Designing a minibinder for a bacterial DUF4440 domain-containing protein

The target is a bacterial DUF4440 domain-containing protein: MNTSDLELAIAKEEKLLEAMQTNNIELLDRLLHDELLFHTPDGQTVTKAMDLNNYRSGHVNWRTLTPSDRMIHQIGDNIIVAVTVEIQGNYFGQEINGKFRYLRVWKQFHDDWKVIAGSVVVISST

The starting minibinder: SLSPEEAEEKLLDIISAFFGKAFILAVKFARGEISPEEAREERAELRARMRRQIREVREEAEQ

Predicted complex (target, then binder):
């Protein structure tokens, strides 16, 4: 992966975290592919519509999202990102404070990149 | 009765809330705050509630 593609991937990842932290539904809608499938830590599959609806609901408040340990691999017109995110926030009335490890697949569509798949696991030790 | 659009919005709300609450249970279990049995029981309760709510919306939409 060349330097400009790496910088683009990091910029897209930062825009995604910004959209999550600010509940920016319009930006989330642009960054997420309509056919996205995402696995939660309990093995459930979430669609884009479900994910956006939760952000829209007012039940999601990610106060801080701090990425670390990022690994980025490009495979053709796909970029695979593994990243740890330390979260401080409130989610459906519960404080969610800790580390989560995301795996995301970004795919290029013409001049834009969208998340097409992902999963998250909980880091059980603090 | 509900319009098809209203029914879809209600169903999305119900299903999304289930996934949000189930995510919280998964976090609590991973942190050792609840037992495997407690996690299974609470998740089953959430799913049963979701299924009842879906059934109610579908019945209202078909009237």
């Amino acid at each position: 992966m060349n330097t400009s593609d790496l910088e683009l991937a990091i910029a897209k990842e930062e825009k995604l975290l910004e959209a999550m932290q600010t509940n920016n539904i319009e930006l989330l809608d642009r960054l997420l592919h309509d056919e996205l499938l995402f696995h939660t830590p309990d093995g459930q599959t979430v669609t884009k519509a479900m994910d956006l609806n939760n952000y829209r609901s007012g039940h999601v408040n990610w106060r801080t999202l701090t990425p670390s340990d990022r690994m980025i691999h490009q495979i053709g017109d796909n970029i695979i990102v593994a990243v740890t995110v330390e979260i401080q926030g409130n989610y459906f009335g519960q404080e969610i404070n800790g580390k989560f490890r995301y795996l995301r697949v970004w795919k290029q569509f013409h001049d834009d990149w969208k998340v097409i798949a992902g999963s998250v696991v909980v880091i059980s030790s603090t | 009765s509900l319009s098809p659009e209203e029914a879809e919005e209600k169903l999305l709300d119900i299903i999304s809330a289930f996934f949000g609450k189930a995510f919280i249970l998964a976090v609590k279990f991973a942190r050792g705050e609840i037992s495997p049995e407690e996690a299974r029981e609470e998740r089953a309760e959430l799913r049963a509630r979701m299924r009842r709510q879906i059934r109610e919306v579908r019945e209202e939409a078909e009237q």

All structures here are modeled, and every effect on binding is a prediction rather than a measurement.

What happens when F23L replaces the binder ring that rests against target P41, Y91 and F100? The swap is predicted to be very harmful, and the starting design remains the incumbent. The mutant cannot be placed reliably on the target. Leucine may lack the broad, flat face that suits proline and aromatic neighbors.

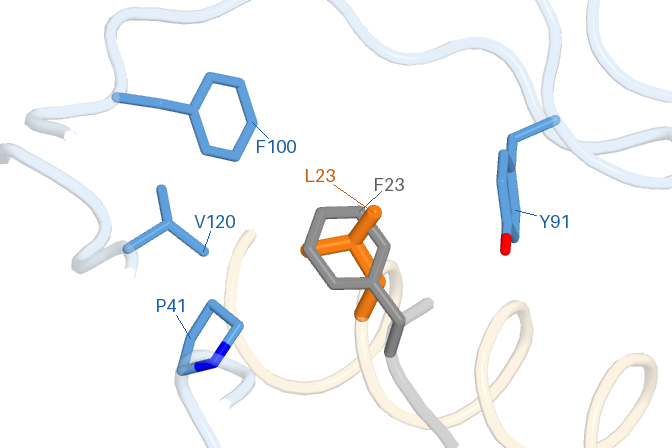
F23L near target P41, Y91 and F100, with the old side chain gray, the new one orange and target residues blue. Dashes in these pictures mark polar contacts in a single prediction; the text counts only contacts that most of the models share.

How do G20A and A22M fare, where binder G20 only grazes target N54, Y91 and F92, and binder A22 skims target D42? The pair brings a predicted gain and becomes the incumbent. The new alanine settles against target Y91 and F92, while the methionine lightly brushes target D42 and Q44. A methyl group could fill a small gap and steady the helix, though neither swap is tested alone.

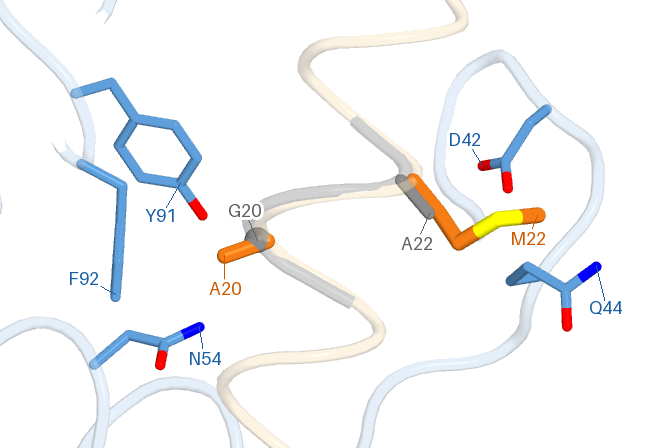
G20A and A22M beside target D42, Q44, Y91 and F92.

What about D13S, F19M, A26Y and A30M? In that order, the old residues hydrogen-bond to target N53, lie against Q44, V46 and M50, meet P41 and D42, and touch V122. This mutant underperforms the incumbent in silico. Binder M19 and Y26 keep their partners, and M19 adds a backbone hydrogen bond to target Q44. However, binder S13 loses its bond and M30 leaves target V122, which may outweigh the additions.

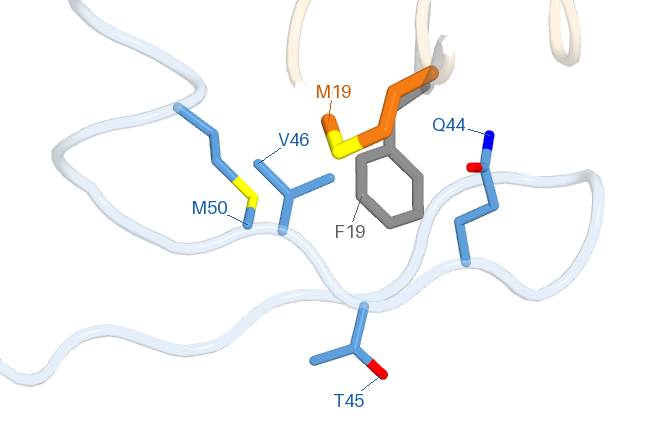
F19M with target Q44, V46 and M50.

How does A26V alone affect a binder position that sits against target P41 and D42? It is predicted to destabilize the complex severely, and no dependable binding arrangement emerges. The larger tyrosine kept those contacts in the previous mutant, so valine's branching close to the helix backbone is a likelier cause than size alone.

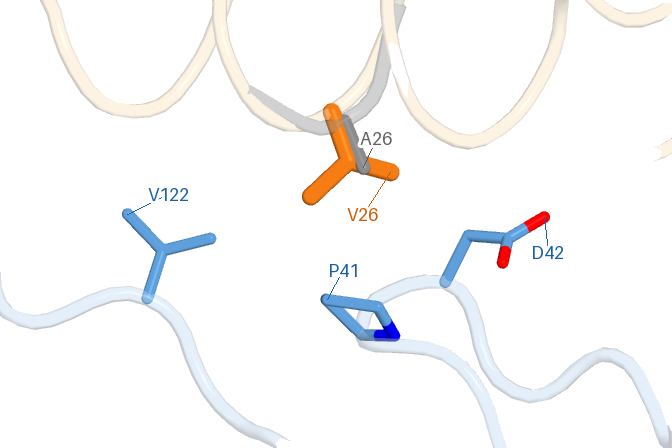
A26V next to target P41, D42 and V122.

What does F19P do to the binder's first helix, where the phenylalanine contacts target Q44, V46 and M50? It is predicted to be helpful and is carried forward. Proline keeps the same partners, and binder F18 and M22 now lean on target Q44, although contacts from binder L12 to target A49 and binder A26 to target D42 lapse. Proline usually disrupts helices, but here its compact ring may let its neighbors draw closer to the target.

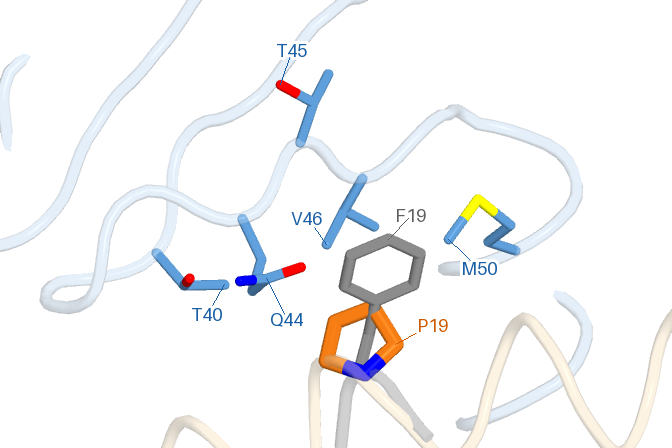
F19P among target Q44, V46 and M50.

What follows from A20L and R31L, when the alanine touches target Y91 and F92 and the arginine hydrogen-bonds to the backbone of target N97? The result is a large predicted loss. Binder L20 meets target N54 and Y91 but no longer F92, binder L31 reaches target S124, and binder F23 parts from target Y91. Extra bulk at position 20 may disturb the aromatic cluster, but the swaps cannot be judged separately.

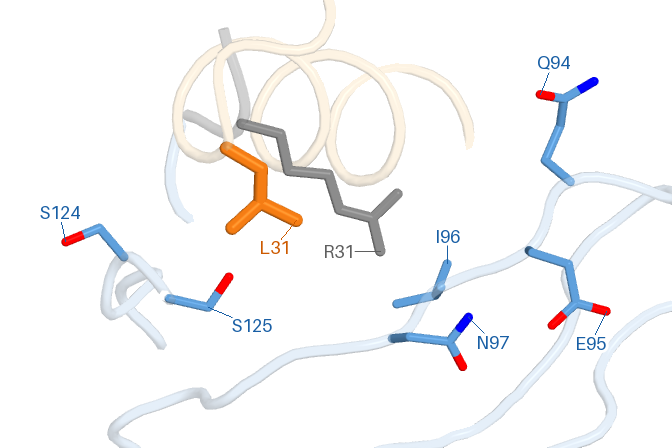
R31L near target N97, S124 and S125.

How do I15E, A17M, P19D and V27L compare with the incumbent? Binder I15 touches target M50, the alanine grazes target N54 and F92, the proline meets target Q44, V46 and M50, and the valine contacts target I96 and F100. The set is computed to be strongly unfavorable. Binder M17 gains target F92 and binder L27 shifts to target V122, while the new acids largely abandon target V46 and M50. Placing charge beside that nonpolar patch is probably costly.

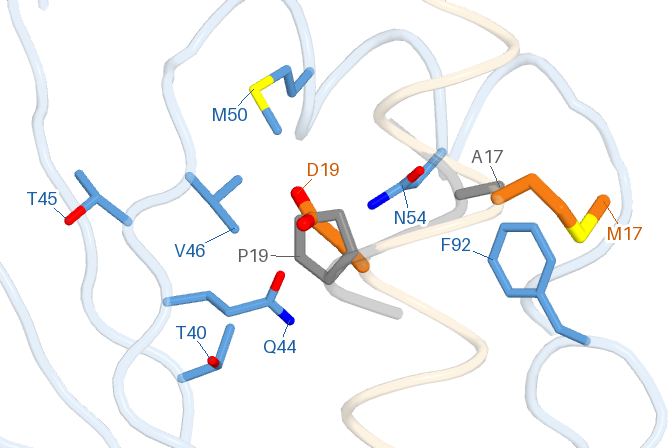
P19D and A17M with target Q44, V46, M50 and F92.

What comes of R31E and R47K, given that binder R31 bonds to the target N97 backbone and binder R47, on the second helix, hardly reaches target Q44? The pair is predicted to be harmless but offers no clear gain, so the incumbent stays. Binder E31 only skims target I123 and S125, and binder K47 finds no lasting partner. The bond to target N97 appears dispensable.

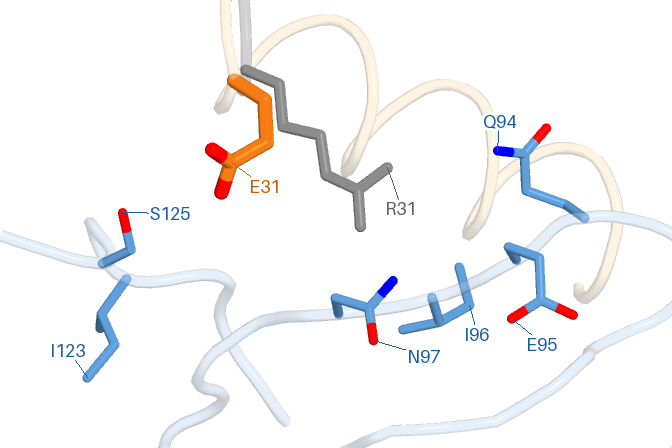
R31E beside target N97, I123 and S125.

And L12I with R31V, where the leucine rests on target M50 and N53 and the arginine holds that same backbone bond? These swaps are predicted to destabilize the complex. Binder V31 touches target S125, but binder I12 and I15 both lose target M50, and binder F18 leaves target Q44. Since R31 seems replaceable, a looser fit around target M50 is a plausible cause.

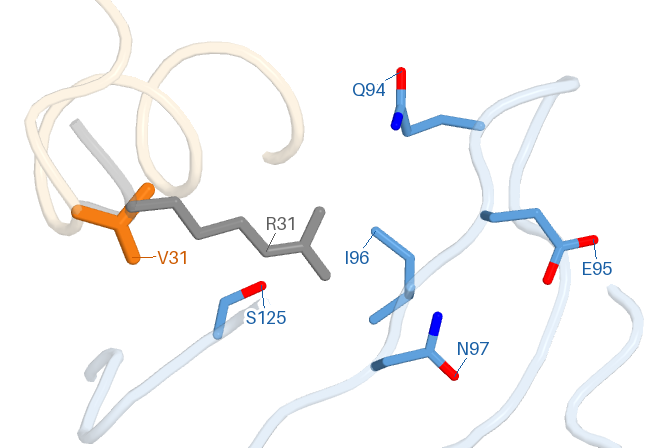
R31V near target I96, N97 and S125.

What is the effect of V27A, which shortens a binder side chain lying against target I96 and F100? It gives a predicted loss. Alanine retains only target F100, and the bond from binder R31 to target N97 disappears. Binder I24 picks up target I96, apparently without making up for valine's fuller coverage of this nonpolar surface.

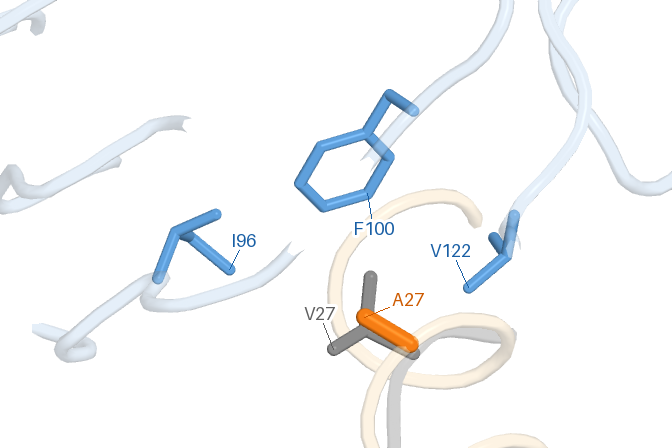
V27A with target I96, F100 and V122.

How do D13H and F23V perform, replacing an aspartate bonded to target N53 and a ring nestled among target P41, Y91, I96 and F100? Together they are computed to be unfavorable. Histidine preserves the hydrogen bond, while valine contacts target T40, P41 and Y91 and falls short of I96 and F100. That shorter reach is the likelier problem, although binder I15 and F18 also lose contacts.

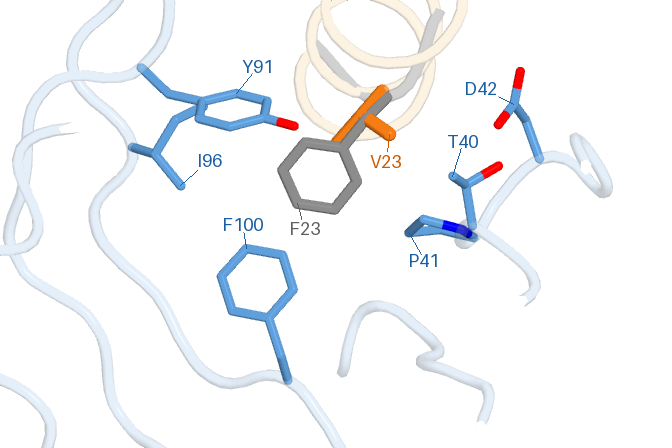
F23V among target T40, P41, Y91, I96 and F100.

What do S1G, A17T, R31A and E33D do together? Binder S1 and E33 lie in loops with no lasting target contact, the alanine brushes target N54 and F92, and the arginine bonds to the target N97 backbone. The mutant outperforms the incumbent in silico and takes its place. Binder A31 nestles against target S125 and T126, and the backbones of binder V27 and A31 hydrogen-bond to that serine. Binder L12 regains target A49, while binder D13 gives up its bond to target N53. Contacts at the other swapped positions are unchanged, suggesting, without proving, that a small residue at 31 lets the helix end approach more closely.

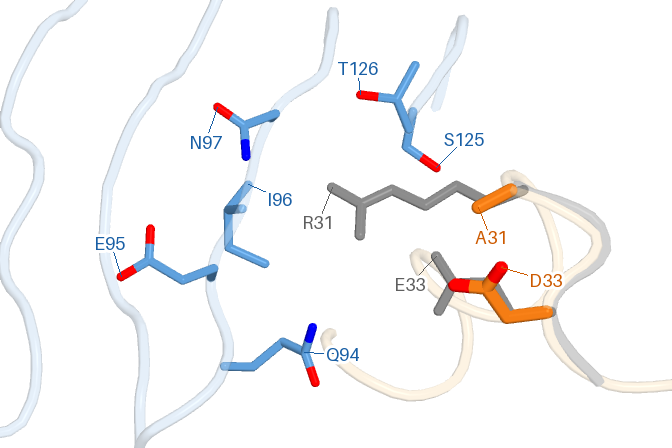
R31A and E33D with target N97, S125 and T126.

Where do D13N, F18W, A26R and A31E lead? The old residues respectively graze target N53, rest on Q44, skim P41 and V122, and engage S125 and T126. The combination is predicted to be very harmful. Binder N13 and W18 form hydrogen bonds to target N53 and Q44, but binder R26 stays peripheral, and the backbone bonds to target S125 vanish. Glutamate at 31 was tolerated in place of arginine, but may now cost the close fit seen with alanine.

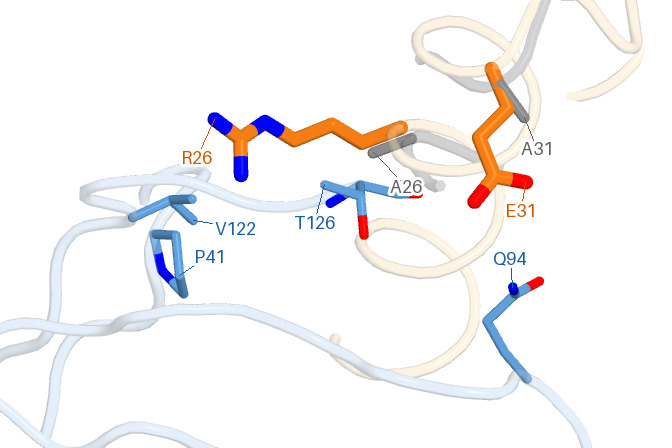
A31E and A26R near target P41, V122 and T126, with the old binder laid onto the new pose.

What if L12N accompanies F23V, changing a leucine on target A49, M50 and N53 and the ring on target P41, Y91 and F100? The mutant underperforms by a wide margin in silico. Valine again misses target F100, binder N12 has no stable partner, and binder I15 and S16 slip off target M50. Both nonpolar patches seem to be weakened at once.

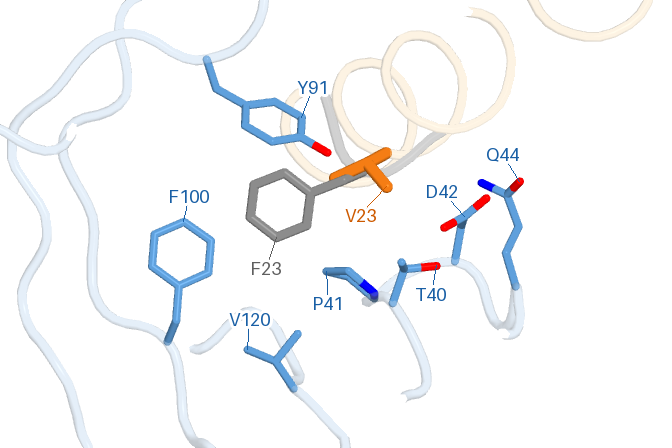
F23V beside target T40, P41, Y91 and F100.

How does A20W fare, putting an aromatic side chain where alanine meets target Y91 and F92? A large predicted loss follows. Tryptophan keeps only target Y91, and binder L12 loses target M50, even as binder D13 recovers its bond to target N53. As with leucine here, the space seems suited to a methyl group and little more.

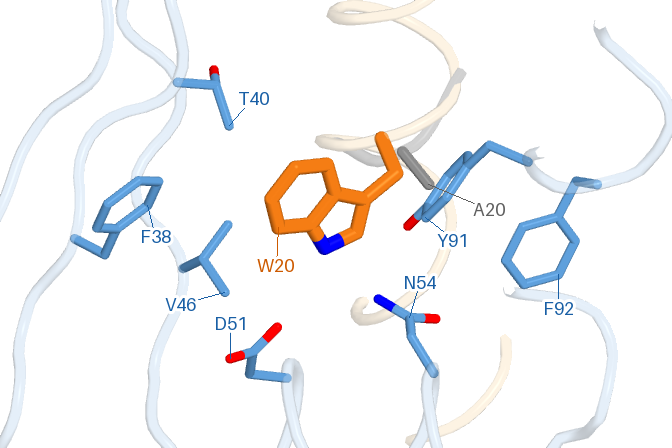
A20W among target V46, N54, Y91 and F92.

What results from L12F, D13I, M22L and A31L? In turn, the old residues cover target A49, M50 and N53, brush N53, touch D42 and Q44, and engage S125 and T126. The swaps are predicted to destabilize the complex greatly. Contacts at binder positions 12 and 13 persist, but binder L22 loses target D42, and binder L31 loses target T126 and the backbone bond to S125. Binder I15, F18 and V27 also shed contacts, suggesting a poorer fit along the whole helix.

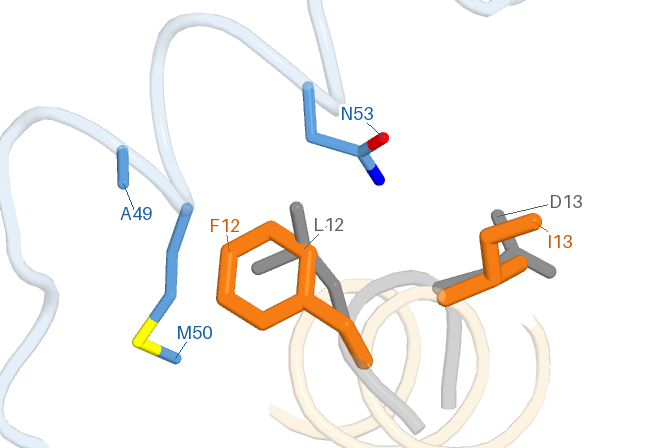
L12F and D13I with target A49, M50 and N53.

What about S16L, M22Y, I24L and A31L? The serine lies against target M50 and N53, with a backbone hydrogen bond to N54. The methionine meets target D42 and Q44, the isoleucine target Y91 and Q94, and the alanine target S125 and T126. This mutant is computed to be highly unfavorable. Its placement is too uncertain for contacts to explain why, though enlarging the small residues at 16 and 31 could cause crowding.

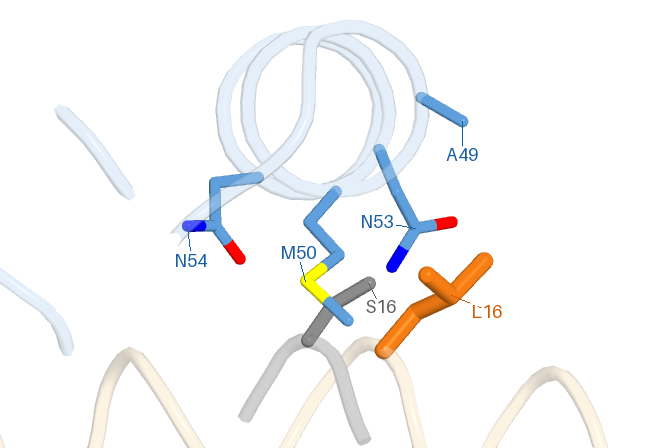
S16L near target M50, N53 and N54.

How do D13S, F18S, F23Y and A31G turn out? The old residues respectively skim target N53, lean on Q44, sit among P41, Y91 and F100, and engage S125 and T126. The predicted loss is large. Binder Y23 keeps the ring's partners and binder G31 keeps the backbone bond, but the side-chain contacts at 18 and 31 disappear, and binder P19 leaves target M50. Thinner packing or a poorly accommodated tyrosine hydroxyl could be responsible.

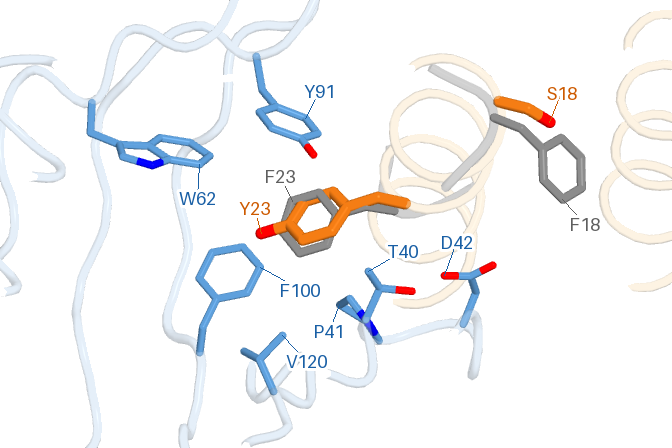
F23Y and F18S with target P41, W62, Y91 and F100.

The best design overall carries S1G, A17T, F19P, G20A, A22M, R31A and E33D. It far outperforms the start in silico, and its interface is modeled with confidence.

Its sequence: GLSPEEAEEKLLDIISTFPAKMFILAVKFAAGDISPEEAREERAELRARMRRQIREVREEAEQ

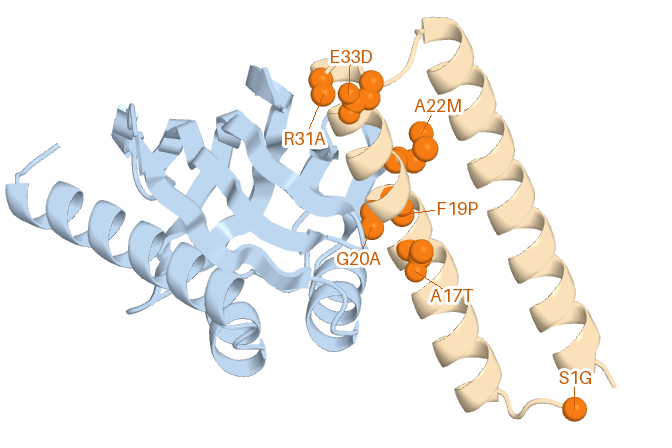
The whole final complex, with the target pale blue, the binder pale orange and side chains that differ from the start as orange spheres.

What does this target want from a binder? The predictions favor a closely fitting, mostly nonpolar helix face. At its center they favor phenylalanine at binder position 23, against target P41, Y91 and F100, and valine over alanine at 27, against target I96 and F100. Binder L12, I15 and S16 cover the region around target M50, and proline is preferred to phenylalanine at 19. Binder F18 and M22 meet target Q44, while binder I24 and A30 reach target Y91 and V122, respectively, though their separate contributions are untested.

The predictions also favor alanine at binder positions 20 and 31, beside target Y91 and F92 and target S125 and T126, although both arrived alongside other swaps. They disfavor bulk at 20, valine at 26 and leucine at 23. Less certainly, because the evidence comes from combined swaps, they argue against polar or charged replacements at 12, 15 and 19, and against trading the alanine at 31 for a longer side chain.